Researcher: The target is a Tubby C-terminal domain-containing protein from Peribacillus asahii: MRIYQYTHPQQIESTDQHAVIDESGEVVCYVQRQYSNGLKKFVDRVFEYRYFVQYDVKNNDGSKIFSCKKIVQKGRMWFEGTNLITNKKVIITYENWRLSIPTLTILEGNHKIRIDKEMEEWSQFVYEERVIAKWKADFIDEQFQMTLQIEEESPIQNVAFFIAISQAALFVGA

The starting minibinder is: MRVFRELDARLIQRLSPDETEYAVTYDGVPKTIRVREDPDPTSFRFEGPGFDRRELAFILARVAEQIDEENAQ

The predicted pose of the binder on its target:
Amino acid sequence: MRIYQYTHPQQIESTDQHAVIDESGEVVCYVQRQYSNGLKKFVDRVFEYRYFVQYDVKNNDGSKIFSCKKIVQKGRMWFEGTNLITNKKVIITYENWRLSIPTLTILEGNHKIRIDKEMEEWSQFVYEERVIAKWKADFIDEQFQMTLQIEEESPIQNVAFFIAISQAALFVGA
Amino acid sequence: MRVFRELDARLIQRLSPDETEYAVTYDGVPKTIRVREDPDPTSFRFEGPGFDRRELAFILARVAEQIDEENAQ
């Protein structure tokens, strides 16, 4: 099992860059919320900062390696993840949205990964009925302490994939 | 969150470096809105016919997307 940690301020609209740190204390990537223009951030205040959601992950040289963006069109909502190295895209859709906390589904090639989101417990990435990764947000000292665990047997070992998607989905169902 | 069937925005003119006018359509109803960016601290002001507060928020969200579309061209 590989463990990664980062923090996020209480202010969910923060665009500060945050280092993602492995078990040895080394930075493996950076995660950052993005607003592509100032009017978006200003308006998003009315939507409790949940309308314009985009998280980018950057490698250590500052280049973007993954992006996850919320799409809102004509009464539908979903996320689009883009691997910026391969240009492959994933679609993250809402399932059972009539409940207070919907289940999400990731479609990546021939793979279908379920996200079982929890608010104060471990949320899980589930592939073929196996947990392949999980994440948790602990609110400590006015910050979110984020922990990601990736199973060694996971068919996906891309840290940026899990970080971008879990962070973008953190506020779903709140 | 309220679901829209039709919301669109189109640039009409730039009135100044800090103020731009848009034609917007919200559920088939055409309106105009002027958006002004104020410096120090950065904030925004809006002028147009009377808008419901939730309606204004969705209109401005669409205008914000239109700004990105214009910058991409």
């Amino acid at each position: 099992m590989r463990i990664y940690q980062y923090t996020h301020p209480q202010q969910i609209e923060s665009t500060d860059q945050h280092a993602v740190i492995d078990e040895s204390g080394e930075v493996v990537c950076y995660v950052q919320r993005q607003y592509s223009n100032g009017l978006k951030k200003f308006v998003d205040r009315v939507f409790e900062y949940r309308y314009f959601v985009q998280y980018d992950v950057k490698n250590n040289d500052g280049s973007k390696i993954f992006s996850c963006k919320k799409i809102v069109q004509k009464g539908r909502m979903w996320f689009e993840g883009t691997n910026l190295i391969t240009n492959k895209k994933v679609i993250i859709t809402y399932e059972n949205w009539r409940l207070s906390i919907p289940t999400l589904t990731i479609l990546e090639g021939n793979h279908k990964i379920r996200i079982d989101k929890e608010m104060e417990e471990w949320s899980q990435f589930v592939y073929e009925e196996r947990v392949i990764a999980k994440w948790k947000a602990d609110f400590i000292d006015e910050q979110f302490q984020m922990t990601l665990q990736i199973e060694e047997e996971s068919p996906i070992q891309n840290v940026a994939f899990f970080i971008a998607i879990s962070q973008a989905a953190l506020f779903v169902g709140a | 969150m309220r679901v829209f069937r039709e919301l669109d925005a189109r640039l009409i003119q730039r009135l100044s470096p800090d103020e731009t006018e848009y034609a917007v359509t919200y559920d088939g109803v055409p309106k105009t809105i002027r958006v002004r960016e104020d410096p120090d601290p950065t904030s925004f002001r809006f002028e147009g016919p009377g808008f419901d507060r939730r309606e204004l928020a969705f209109i401005l969200a669409r205008v914000a997307e239109q700004i990105d579309e214009e910058n991409a061209q």

Where do they meet?

Modeller: Mainly along a helical stretch of the target, where L39, F42, V43, V46 and F47 form a hydrophobic surface, extended by loop residues Y51 and F52. The binder covers it with its first helix, plus F44 and F46. The target's S36, N37 and K40 form a polar edge. All structures and outcomes here are computed, with binding judged from predicted complexes rather than measured.

Researcher: What does R5->D + F44->Y + E65->L do to the binder?

Modeller: The calculation favors it, making it the current lead. In the binder's loops, D5 newly reaches the target's K74 and hydrogen-bonds to the G75 backbone, while Y44 keeps its contacts and adds a hydrogen bond to the L39 backbone. Helix residue L65 still touches target F52 but gives up the K40 salt bridge. No single change can be credited.

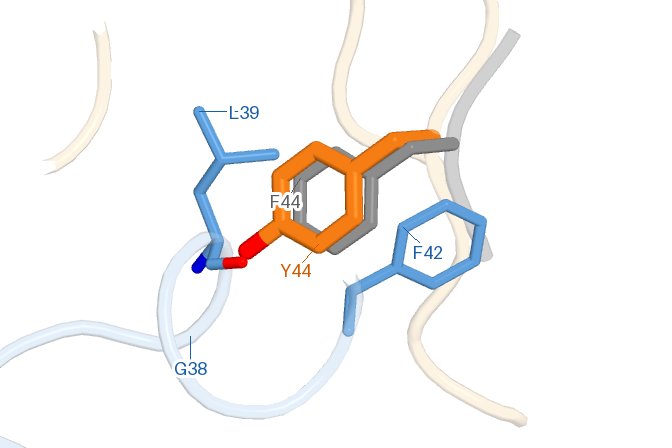
F44->Y beside target G38, L39 and F42, with the old side chain gray, the new one orange and target residues blue. Throughout, dashed lines are the polar contacts of just the one model drawn; a bond that most other predictions lack is treated as absent in the text.

Researcher: And R2->K + D5->A + V63->F?

Modeller: It is strongly disfavored, with no reliable complex predicted. Position 2 had no stable contact, but alanine removes the carboxylate near target K74, and phenylalanine may crowd target L39, which the helix's V63 touched.

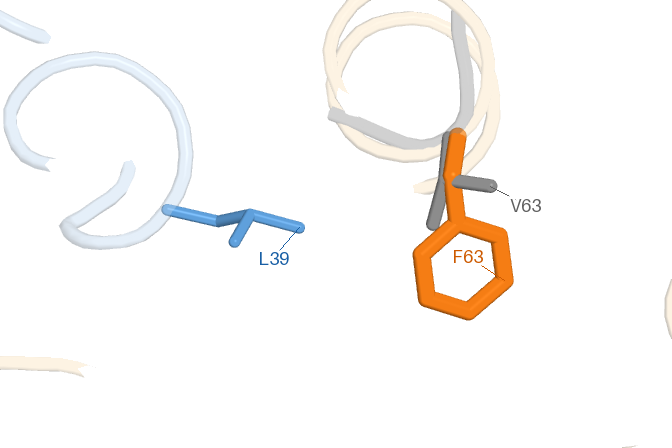
V63->F beside target L39.

Researcher: What about G50->E + F51->V, in a binder loop?

Modeller: This mutant is favored and becomes the current lead. Neither position holds a steady target contact before or after. Elsewhere, binder F58 regains target Y51 and L60 regains V43, so the effect may be indirect.

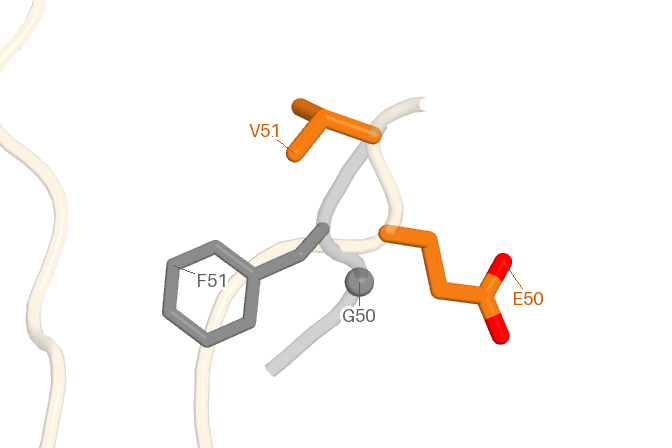
G50->E + F51->V, with no target residue near enough to draw.

Researcher: How does A64->V + L65->Y + D68->E fare, all in the helix?

Modeller: The calculation heavily disfavors it. Y65 adds contacts with target Y51 and V72, and E68 keeps S36 and K40. But positions 64 and 68 both lose hydrogen bonds to target N37, and binder V63 and I67 lose their contacts. Larger side chains may be lifting this end of the helix.

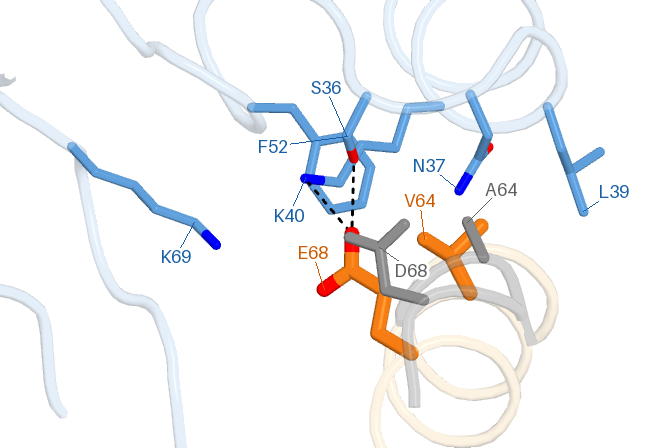
A64->V + D68->E among target S36, N37, L39, K40, F52 and K69.

Researcher: Suppose the changes are Y44->L + A57->I + D68->Q?

Modeller: They are strongly disfavored, and the binder's placement becomes uncertain. Position 44 loses the ring that lay against target L39 and F42, isoleucine adds bulk where the helix meets V46 and F47, and neutral glutamine cannot form a salt bridge with K40. Any could contribute.

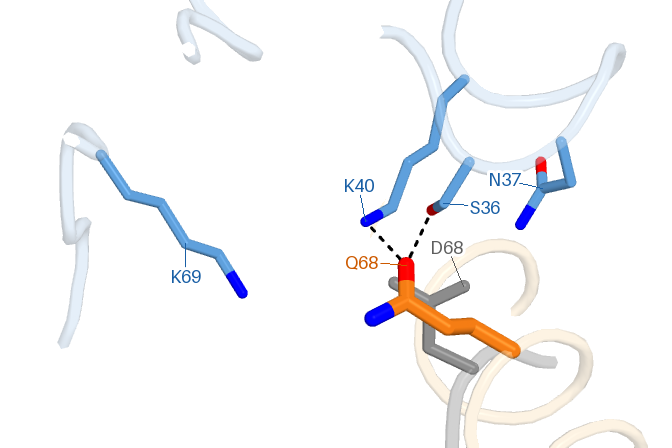
D68->Q near target S36, N37, K40 and K69.

Researcher: And Y44->Q + F58->Y + A61->I?

Modeller: That is disfavored by a wide margin. Q44 keeps its neighbors but loses the hydrogen bond to target L39. In the helix, Y58 loses target Y51, while I61 adds V43 and F47. Touching more residues evidently doesn't guarantee a better fit.

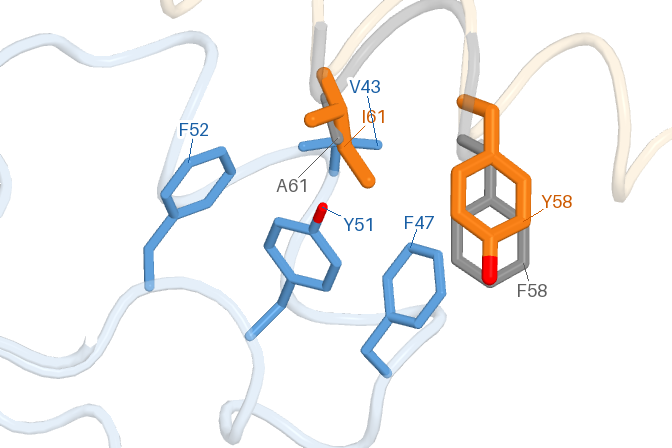
A61->I + F58->Y against target V43, F47, Y51 and F52.

Researcher: What happens with Y44->E + F46->P + A64->K?

Modeller: The calculation strongly disfavors it and finds no dependable arrangement. Both rings covering target L39 and F42 disappear, and proline probably disturbs the binder's fourth strand. Lysine also puts a long, positive side chain where alanine nestled beside target K40.

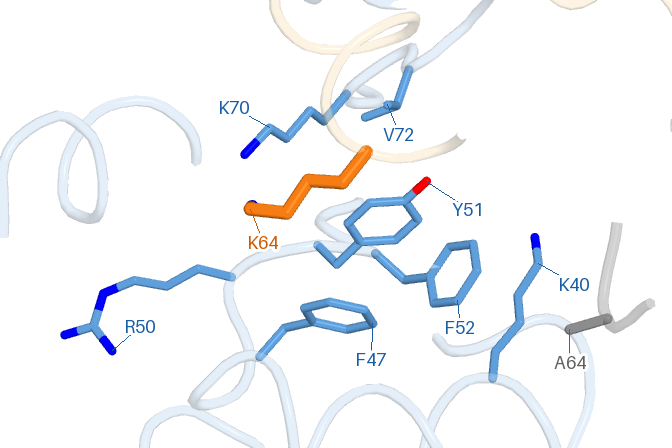
A64->K overlaid on the lead's pose, with target K40, F47, R50, Y51, F52, K70 and V72.

Researcher: How about S16->G + Y44->F + R53->P?

Modeller: The calculation is essentially indifferent, so the current lead stays. Strand position 16 has no stable contact either way, and helix position 53 loses only a marginal one with target V46. F44 keeps target G38, L39 and F42 without the hydrogen bond, suggesting the ring matters more than the hydroxyl.

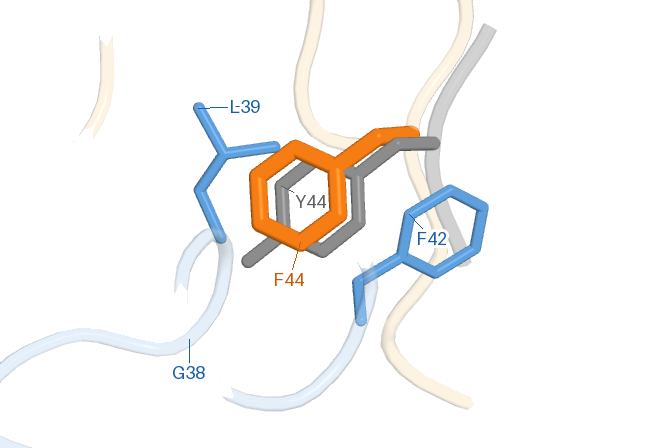
Y44->F beside target G38, L39 and F42.

Researcher: What of Y26->M + E37->L + L65->E?

Modeller: This one is favored and carries forward as the current lead. E65 restores the salt bridge to target K40 while keeping F52. The binder's strand position 26 stays off the interface, and its loop residue L37 just grazes target L39. Binder V3 gains target V72, G75 and R76, while V63 and I67 loosen. The salt bridge may help, though its removal was also part of a favored mutant.

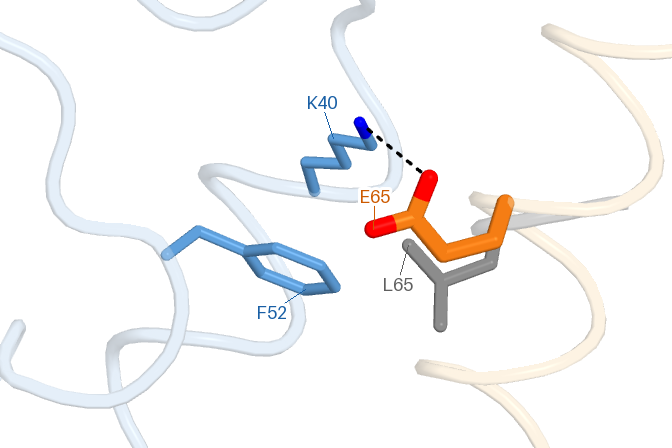
L65->E beside target K40 and F52.

Researcher: And F4->Y + R53->M + D68->H?

Modeller: It is sharply disfavored. Loop position 4 loses its backbone hydrogen bond to target G75. M53 removes a like-charge pairing with target R45 but loses V46. H68 keeps the S36 hydrogen bond but forfeits the N37 bond and K40 salt bridge. Binder F46 also leaves target L39 and F42, so the disruption extends beyond the changed positions.

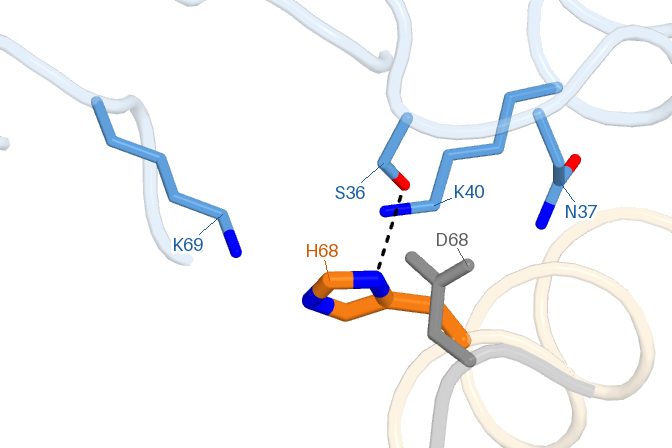
D68->H near target S36, N37, K40 and K69.

Researcher: Where does F46->L + L60->R + A64->L land?

Modeller: The calculation strongly disfavors it, yielding no trustworthy complex. Arginine brings charge to where the helix met hydrophobic target V43. Position 46 loses its ring, and leucine at 64 may not fit against target L39 and K40.

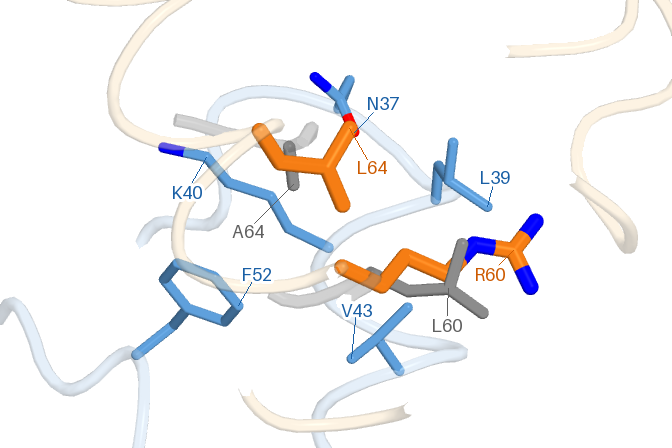
A64->L + L60->R among target N37, L39, K40, V43 and F52.

Researcher: What about M1->Y + A64->Y?

Modeller: Strongly disfavored, with the binding mode unresolved. Binder M1 touched target Y51, and A64 sat close enough for its backbone to hydrogen-bond to N37. A bulky ring at 64 is the likelier problem, though the changes aren't separated.

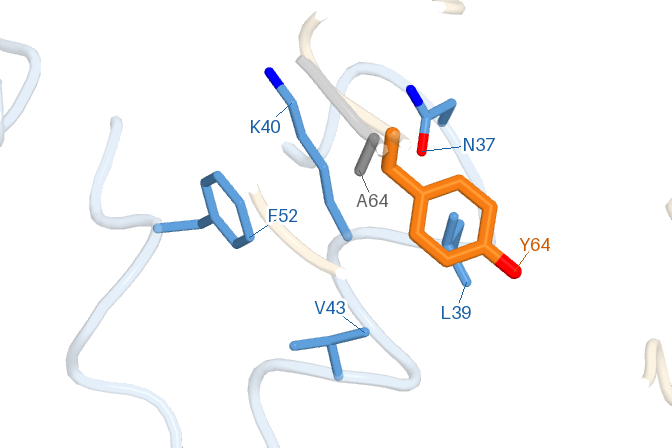
A64->Y overlaid on the lead's pose, with target N37, L39, K40, V43 and F52.

Researcher: And Y44->F + E65->Q + I67->D?

Modeller: This mutant is heavily disfavored and has no credible placement. F44 was tolerated earlier, which points toward the helix changes. Glutamine removes a charge paired with target K40, and aspartate introduces one where I67 brushed target N37 and the nonpolar L39.

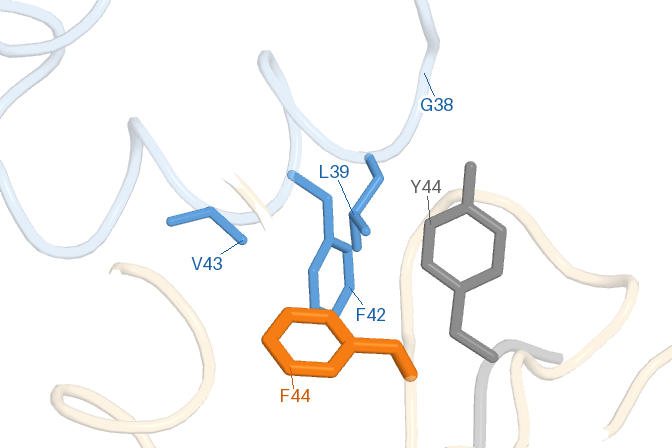
Y44->F overlaid on the lead's pose, with target G38, L39, F42 and V43.

Researcher: How does F46->Y + D68->P do?

Modeller: The calculation disfavors it strongly and cannot settle on a complex. Proline lacks the carboxylate that engaged target S36, N37 and K40, and may distort the helix. Tyrosine adds a polar group near target L39 and F42, at an unknown cost.

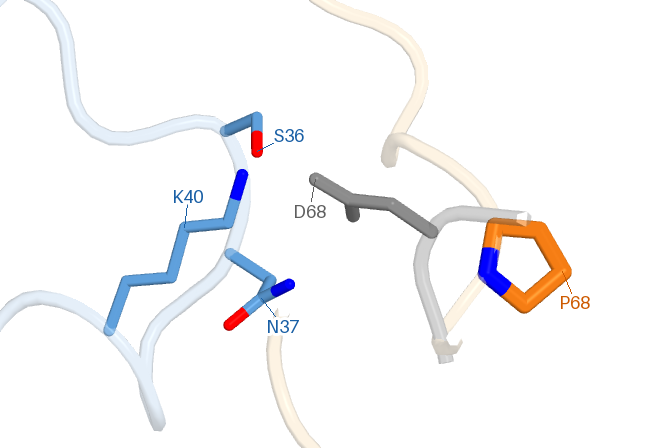
D68->P near target S36, N37 and K40.

Researcher: What comes of V3->Q + A61->F + A64->V?

Modeller: It is disfavored by a large margin, without a reliable structure. Glutamine replaces the nonpolar loop residue touching target V72, G75 and R76. Enlarging both alanines plausibly holds the helix away from target L39, Y51 and F52.

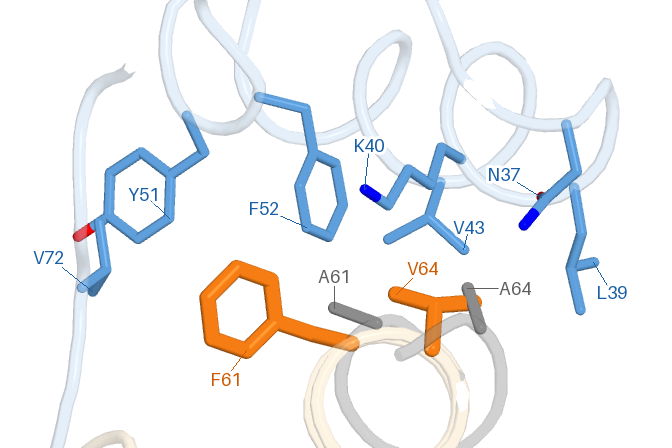
A61->F + A64->V among target N37, L39, K40, V43, Y51, F52 and V72.

Researcher: And L37->Q + P41->R + E65->R?

Modeller: The calculation strongly disfavors it. R65 loses the salt bridge to target K40, which it would be expected to repel, and only skims F52 and V72. In the binder's loops, Q37 remains marginal and R41 loses a faint contact with target F42. Binder V35 and T42 gain target L39 while V3 loses its contacts, suggesting a shifted binder.

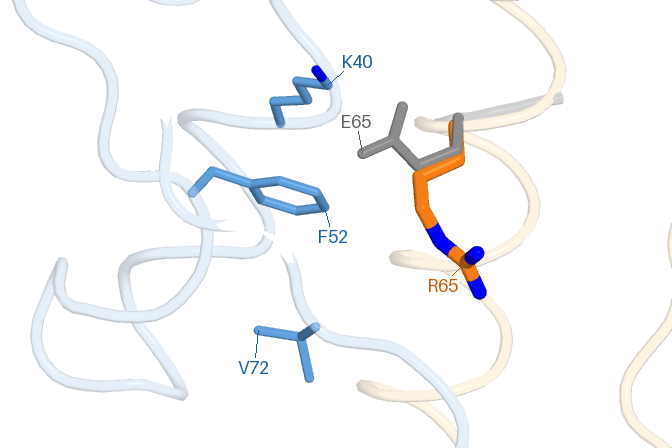
E65->R near target K40, F52 and V72.

Researcher: Which design is best overall?

Modeller: The one carrying R5->D + Y26->M + E37->L + F44->Y + G50->E + F51->V, with E65 restored. The calculation favors it far above the start and predicts its interface confidently.

Its sequence is: MRVFDELDARLIQRLSPDETEYAVTMDGVPKTIRVRLDPDPTSYRFEGPEVDRRELAFILARVAEQIDEENAQ

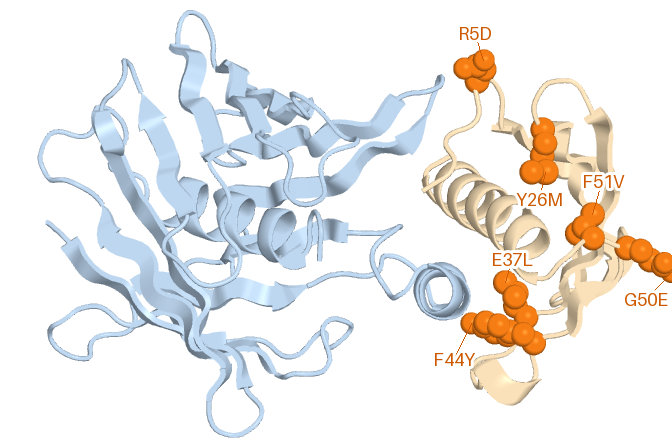
The final complex, with the target pale blue, the binder pale orange and side chains differing from the start as orange spheres.

Researcher: What does this target want from a binder?

Modeller: The predictions favor aromatic rings at binder positions 44 and 46 over target L39 and F42, with tyrosine or phenylalanine at 44. Along the helix, they favor L60 against target V43, F58 against F47 and Y51, and small alanines at 57, 61 and 64. At the polar edge, they favor D68 engaging target S36, N37 and K40, with E65 also pairing with K40, although leucine is tolerated there. Binder V3 and the backbone of F4 add a foothold around target G75.

They disfavor mutants that enlarge those alanines, especially A64, replace D68, bring charge onto the hydrophobic surface or put positive residues beside target K40. Because every mutant combines changes, these are patterns rather than isolated effects.